# Shaping a minibinder for an isochorismatase-like protein

The target is a bacterial protein containing an isochorismatase-like domain. Its binding site consists mainly of the end of a helix and the loops around it.

Target sequence: MARKLRIPSRYYRSLPIDQTGYETEMLELDADRTAFVGMHCWNIGMPDGPEIDVNYCVGMGFPQALAEAARIVNEKIRPAMDAARAANVLVAHVESATIAAKHPEAQQYLDPPPLPSAMPPRAEVVPGYRASIVARSHGLNYATQSPYARMDRAEVVMPLPGEPFVYETTQFGRALRFHGIENLIYSGFATDMCILRAPGGVEPMAPYGYRIFLMRDATVGVELPDTFDERIATRWGIAYFEAHYGNTITCEDFINACEEIR

The starting design is an 87-residue helical minibinder: GPLADLIIEELVEFLEKPKDENAHTIIARLLRNFINNVEEAEESDDPEANDEAALAVLIENLQFAHDKFFTNEDDKALLQRVIDAIQ

Structure prediction before any mutation:
Amino acid sequence: MARKLRIPSRYYRSLPIDQTGYETEMLELDADRTAFVGMHCWNIGMPDGPEIDVNYCVGMGFPQALAEAARIVNEKIRPAMDAARAANVLVAHVESATIAAKHPEAQQYLDPPPLPSAMPPRAEVVPGYRASIVARSHGLNYATQSPYARMDRAEVVMPLPGEPFVYETTQFGRALRFHGIENLIYSGFATDMCILRAPGGVEPMAPYGYRIFLMRDATVGVELPDTFDERIATRWGIAYFEAHYGNTITCEDFINACEEIR
Amino acid sequence: GPLADLIIEELVEFLEKPKDENAHTIIARLLRNFINNVEEAEESDDPEANDEAALAVLIENLQFAHDKFFTNEDDKALLQRVIDAIQ
Repeated sequence: MARKLRIPSRYYRSLPIDQTGYETEMLELDADRTAFVGMHCWNIGMPDGPEIDVNYCVGMGFPQALAEAARIVNEKIRPAMDAARAANVLVAHVESATIAAKHPEAQQYLDPPPLPSAMPPRAEVVPGYRASIVARSHGLNYATQSPYARMDRAEVVMPLPGEPFVYETTQFGRALRFHGIENLIYSGFATDMCILRAPGGVEPMAPYGYRIFLMRDATVGVELPDTFDERIATRWGIAYFEAHYGNTITCEDFINACEEIR
Repeated sequence: GPLADLIIEELVEFLEKPKDENAHTIIARLLRNFINNVEEAEESDDPEANDEAALAVLIENLQFAHDKFFTNEDDKALLQRVIDAIQ
């Protein structure tokens, strides 16, 4: 008989508009068709990674936000991965291309590269403008001189043998199809940015028709000093996900569901 | 059905032989997924068509695994014989 993960979940009822509110729903997910996804779990500010630098980057230079991300990795994401592994639920890992380049196992599910294009590179519509915004928001020369340039995936959440490690949308799709996955449970960073929009994230994967869920206590947005206490960016990202993509769950409920089928 | 049972037996025997831990994990998952797909096909509107679809998925994934995840030449040769036998 199929093994079912039974997970309490939350969604937002947005219609009718005069009766909006949060609702609960018990999920029943085929454990053999479900993947727990650790996305963009960086090691900045962790023992195995570069030290924080206040002169750089959205999220890289704000100590309280980085400490919260590290806490989430250690106290939520790793325990969820352990529970998934113990229950034979697939654990998958999504990273940036820069981090993936450091890890040969990230090549296993790649599609063949497209043929080289003869088209010349396009000039920027407003030359230099994007770079000026990046310098202001990420720091001068951040790509080569910041903790972002030296970071890696946190050691505590590295893949085990057989776990996909991917950095492109179509690559993730190939890995998921290969493993027969229908359900994706996202965790990791950032709630308001890469979780939603980076390759292998929620928005790129949603058109393929996966059932997509977010572990809402295993994520944090790019919070700044003015937004951290209220978790504005995190709350926005969770609300946006719930309005457009799927239900959210908690780490504790996922672990309990895994323990009931192991 | 009987063809699915024979395929399952071949993959179980294969799983007892490979030396590569990563390859073993991957084939075990493919076998489990195939078993689940066959069980669903037997309860579907068109069991024969859905059994054929489950087999096609298995063959494609076994070939992908053979090409991408195996490094031991004896393991690859054994897997290729299984792939050839179930086509």

Helices 2 and 3 of the binder gather around the target's Phe178. Helix 2 also runs past the target's His179 to a charged loop carrying Asp32 and Arg33, while helix 3 meets the loop carrying Gln108 and Tyr109.

All structures and binding outcomes here are computed rather than measured. Each candidate makes one substitution in the best design so far, called the reference, and is compared with it.

## Around the target's Phe178 and His179

The first candidate changes the binder's phenylalanine 64 to tyrosine, and predicted affinity rises. From helix 3, either ring rests against the target's Tyr109, Arg174 and Phe178, but tyrosine also reaches the target's Asp111 and hydrogen bonds to it. The binder's Lys68 gains a salt bridge to the same aspartate. The hydroxyl appears to extend the contact without sacrificing aromatic packing, and Tyr64 is carried forward.

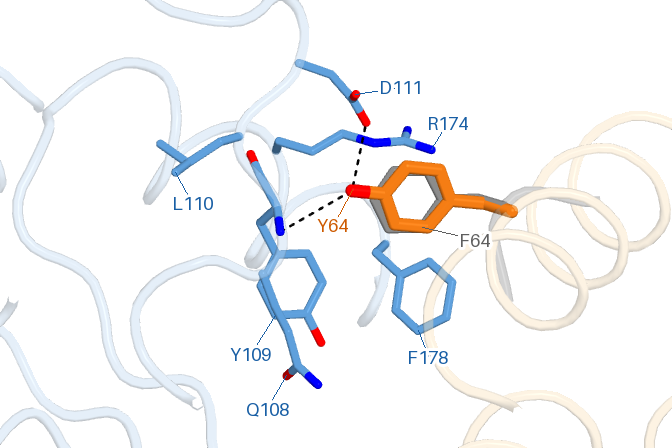
Phenylalanine 64 to tyrosine, with the old side chain in gray, the new one in orange and target residues, including Tyr109, Asp111 and Phe178, in blue. The close-ups each come from a single predicted structure, whose polar contacts are dashed; some don't hold up in repeat predictions, and the text doesn't count them.

On helix 2, changing asparagine 22 to alanine is predicted to improve binding. Asn22 hydrogen bonds to the backbone of the target's Gly162, whereas alanine lies against neighboring Pro161. A small nonpolar contact may be worth more here than a hydrogen bond that competes with water. Ala22 joins the reference.

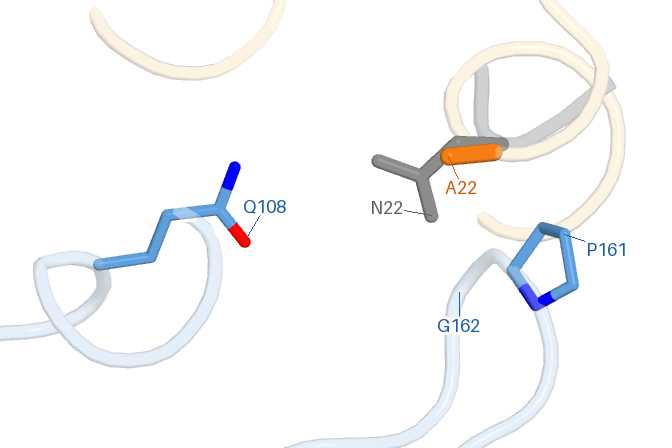
Asparagine 22 to alanine, beside the target's Gln108, Pro161 and Gly162.

The candidate taking arginine 29 to leucine is predicted to bind far worse. On helix 2, Arg29 lies against the target's Leu90 and His179, hydrogen bonding to both the backbone and side chain of the histidine. Leucine retains only the His179 packing. The binder's Glu21 and Ala22 also leave the target's Pro161, and its Asn61 loses a hydrogen bond. Arginine's reach and polar tip both seem to matter, and it stays.

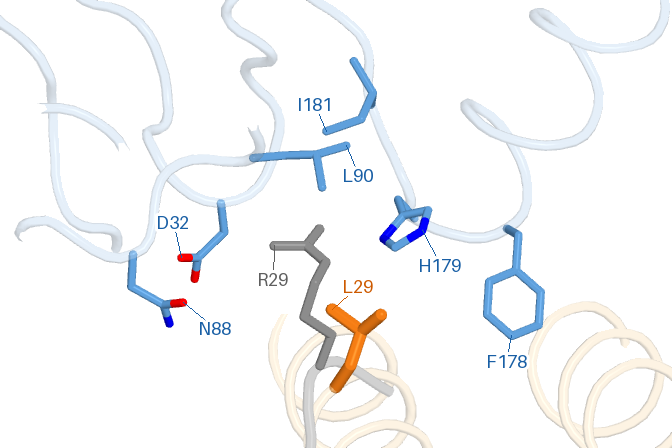
Arginine 29 to leucine, near the target's Asp32, Leu90 and His179.

Changing alanine 22 to tyrosine underperforms in silico. The ring preserves alanine's contact with the target's Pro161, extends to Gly162 and hydrogen bonds to Gln108. These added contacts do not explain the decline, though the position may simply prefer something small. The reference keeps Ala22.

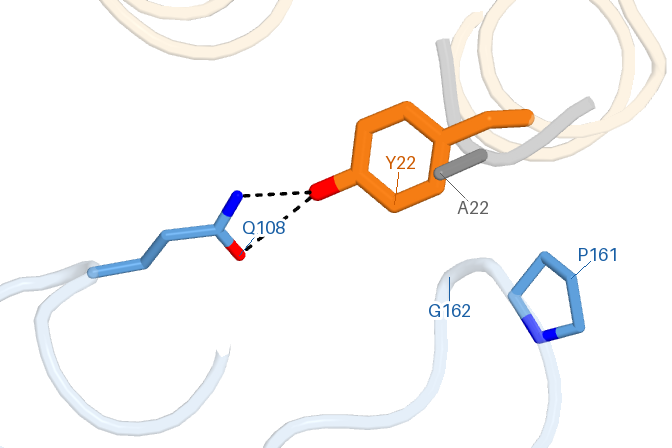
Alanine 22 to tyrosine, with the target's Gln108, Pro161 and Gly162.

Switching leucine 30 to arginine is predicted to destabilize the complex severely. Leu30, on helix 2, presses against the target's Phe178. The variant cannot be placed reliably on the target, so its contacts are unknown. A charge is probably costly in this hydrophobic cluster, and leucine remains.

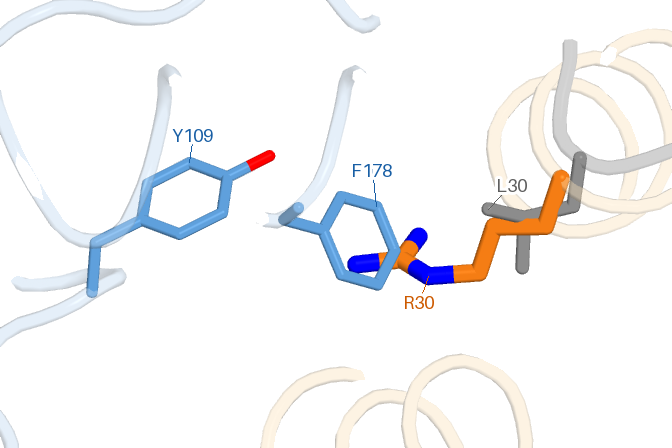
Leucine 30 to arginine, overlaid on the reference pose beside the target's Tyr109 and Phe178.

## Polar contacts along helices 2 and 3

Changing lysine 68 to asparagine leaves predicted affinity about level. This helix 3 residue trades its salt bridge with the target's Asp111 for a hydrogen bond from its own backbone to Gln108. The binder's Ile26 gains contact with the target's Gly162, while its Ala65 loses Phe178 and its Tyr64 loses Asp111. The changes may offset one another, suggesting that the Asp111 contacts are replaceable. Lys68 is retained.

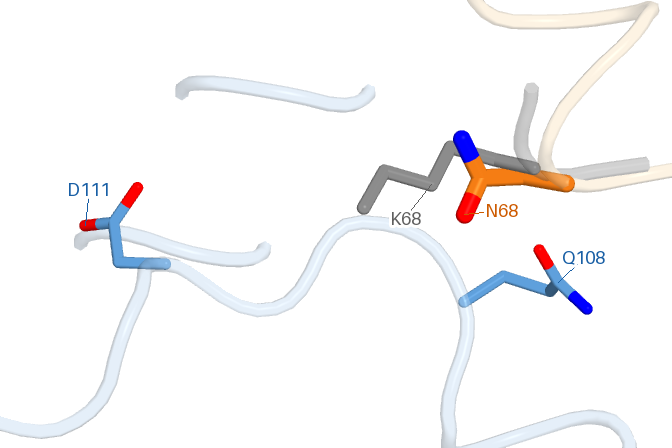
Lysine 68 to asparagine, near the target's Gln108 and Asp111.

With a change of glutamate 40 to tyrosine, predicted affinity falls. Glu40, on helix 2, forms a salt bridge with the target's Arg33, although it also sits near the negative Asp30. Tyrosine finds no consistent partner. The attraction apparently outweighs the repulsion, and Glu40 stays.

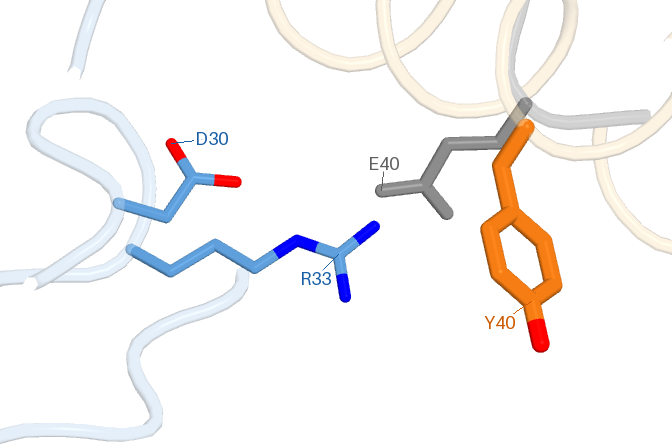
Glutamate 40 to tyrosine, beside the target's Asp30 and Arg33.

Taking asparagine 61 to aspartate is predicted to impair binding greatly. From helix 3, Asn61 touches the target's Phe178 and hydrogen bonds to its backbone. Aspartate keeps the packing and gains a salt bridge to the target's Arg177, but loses that bond. Other contacts shift too, with the binder's Tyr64 leaving the target's Asp111. A likely cause is that an amide can donate a hydrogen bond to a backbone carbonyl, which a carboxylate cannot. Asn61 is kept.

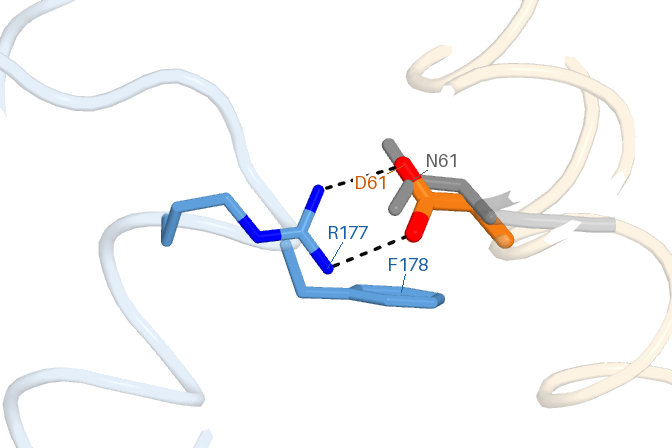
Asparagine 61 to aspartate, with the target's Arg177 and Phe178.

## Against the target's Tyr109, Phe178 and His179

Changing tyrosine 64 to methionine sends predicted affinity sharply down. Tyrosine spans the target's Tyr109, Asp111, Arg174 and Phe178, while methionine reaches only Phe178. The binder's Lys68 also loses its salt bridge. A flexible hydrophobic chain seems a poor replacement for a broad, flat ring, and the reference is unchanged.

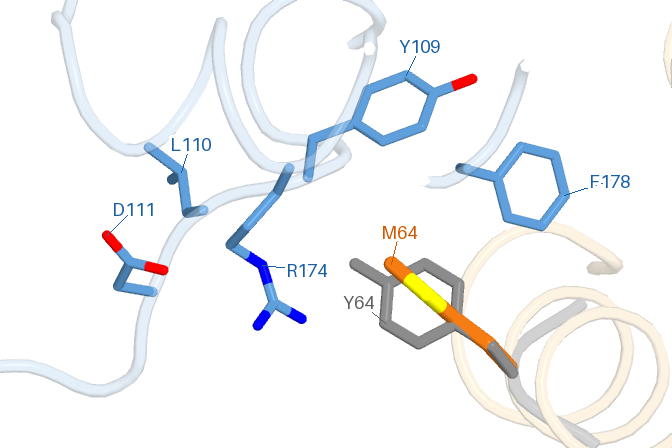
Tyrosine 64 to methionine, among the target's Tyr109, Asp111, Arg174 and Phe178.

The substitution of phenylalanine 69 to leucine is predicted to stabilize the complex. In the reference, this helix 3 residue touches the target's Gln108 and Tyr109. Leucine keeps both, adds Phe178 and hydrogen bonds to Gln108 through its own backbone. The smaller, branched side chain may let the helix settle more snugly. Leu69 becomes part of the reference.

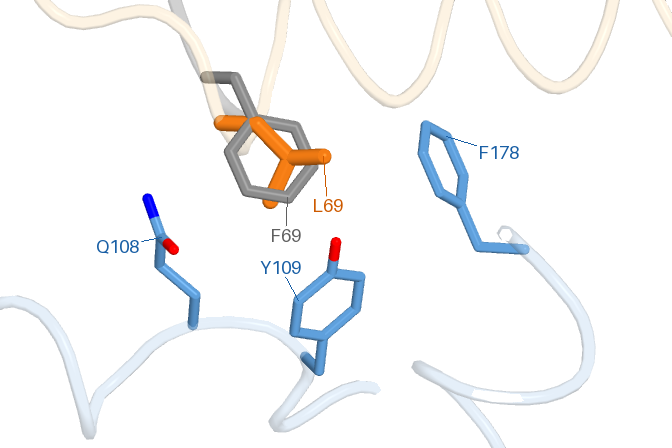
Phenylalanine 69 to leucine, beside the target's Gln108, Tyr109 and Phe178.

A candidate changing arginine 29 to glutamine underperforms by a wide margin in silico. Glutamine still touches and hydrogen bonds to the target's His179, but lacks arginine's contact with Leu90 and its bonds to the backbones of Asp32 and His179. The binder's Arg32 and Asn36 also release the target's Asp32. Polarity alone appears insufficient without arginine's length and multiple donors, and Arg29 remains.

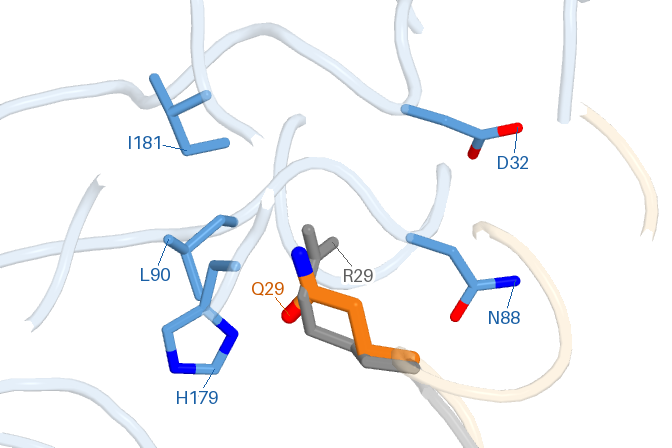
Arginine 29 to glutamine, near the target's Asp32, Leu90 and His179.

Turning tyrosine 64 to aspartate is predicted to weaken binding drastically. The ring's broad packing and hydrogen bond give way to a glancing contact with the target's Phe178. Aspartate is probably too short, and its charge may be unwelcome near the target's Asp111. The candidate is set aside.

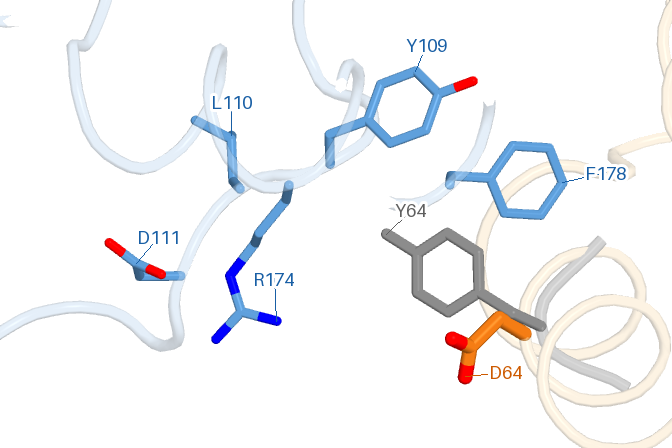
Tyrosine 64 to aspartate, with the target's Tyr109, Asp111, Arg174 and Phe178.

The change of tyrosine 64 to threonine is also predicted to bind far worse. Threonine rests on the target's Phe178 but misses Tyr109, Asp111 and Arg174, so a hydroxyl on a short side chain seems of little use. Methionine, aspartate and threonine differ chemically yet all lose the wider packing, which points to the ring as the missing feature. Tyr64 stays.

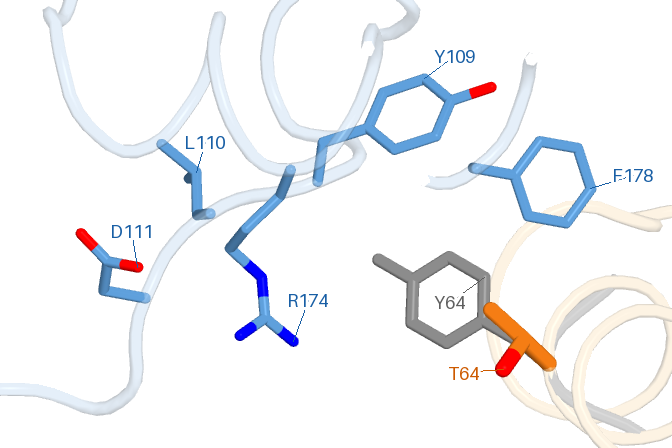
Tyrosine 64 to threonine, near the target's Tyr109, Asp111, Arg174 and Phe178.

## The charged rim and outer surface

Changing the binder's arginine 32 to glutamate lowers predicted affinity. On helix 2, Arg32 forms a salt bridge with the target's Asp32 while sitting near its positive Arg3. Glutamate reverses the arrangement, pairing with Arg3 and facing a like charge at Asp32, and adds a hydrogen bond to the target's Asn88. Asp32 appears to be the more valuable partner, and arginine is retained.

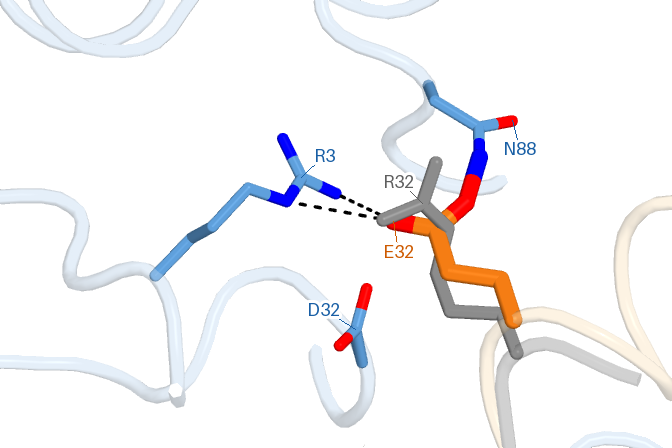
Binder arginine 32 to glutamate, beside the target's Arg3, Asp32 and Asn88.

Taking the same arginine 32 to alanine is predicted to impair binding. Alanine removes the like charge near the target's Arg3, but gives up the salt bridge and only grazes Asp32. This supports the idea that the bridge is worth the nearby repulsion. The binder keeps Arg32.

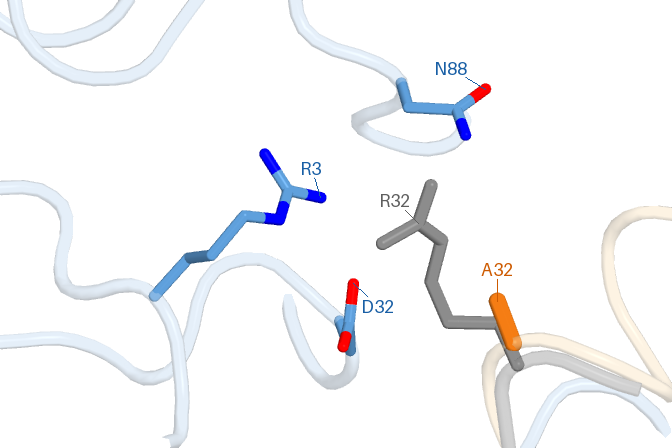
Binder arginine 32 to alanine, with the target's Arg3, Asp32 and Asn88.

On helix 4, changing arginine 81 to lysine makes little difference in silico. Neither side chain has a lasting contact with the target, and the charge is conserved, so little effect would be expected. The reference stands.

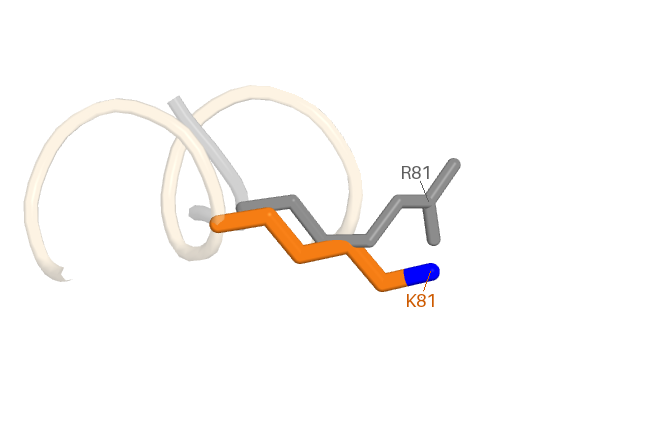
Arginine 81 to lysine, with no target residue close enough to show.

Switching glutamate 39 to arginine leaves predicted binding essentially unchanged. Either side chain on helix 2 merely brushes the target's Met1, probably too lightly for the charge reversal to matter. Glu39 stays.

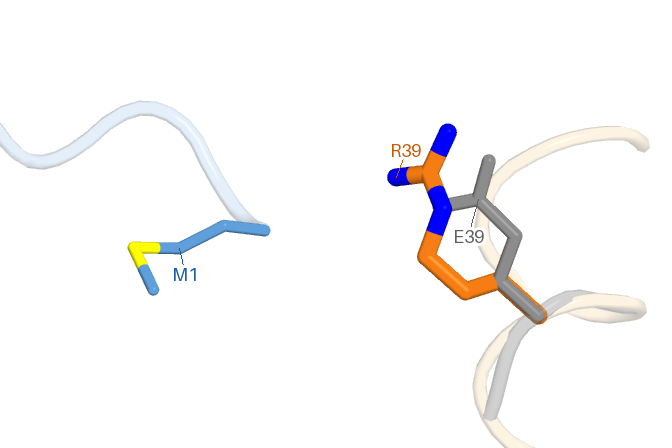
Glutamate 39 to arginine, near the target's Met1.

## The interface as a whole

The best design carries phenylalanine 64 to tyrosine, asparagine 22 to alanine and phenylalanine 69 to leucine. It is predicted to bind far better than the start, and its interface is modelled with confidence.

Final sequence: GPLADLIIEELVEFLEKPKDEAAHTIIARLLRNFINNVEEAEESDDPEANDEAALAVLIENLQYAHDKLFTNEDDKALLQRVIDAIQ

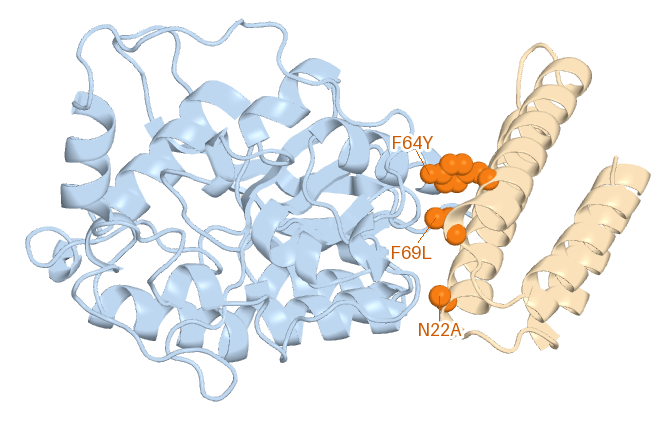
The final complex, with the target in pale blue, the binder in pale orange and side chains that differ from the start as orange spheres.

The predictions favor an uncharged, largely hydrophobic cradle for the target's Phe178, built from the binder's Ile26, Leu30, Tyr64, Ala65 and Leu69. Position 64 does best with an aromatic ring, tyrosine ahead of phenylalanine, while position 69 prefers leucine to phenylalanine. At position 22, small alanine is favored over asparagine or tyrosine.

Around that center, the predictions favor hydrogen bond donors that reach the target's backbone, namely the binder's Arg29 and Asn61. At the rim, they favor complementary charges, with the binder's Arg32 facing the target's Asp32 and its Glu40 facing the target's Arg33. The substitutions to avoid most are those that put a charge beside the target's Phe178, shorten the binder's Arg29 or remove the ring at position 64.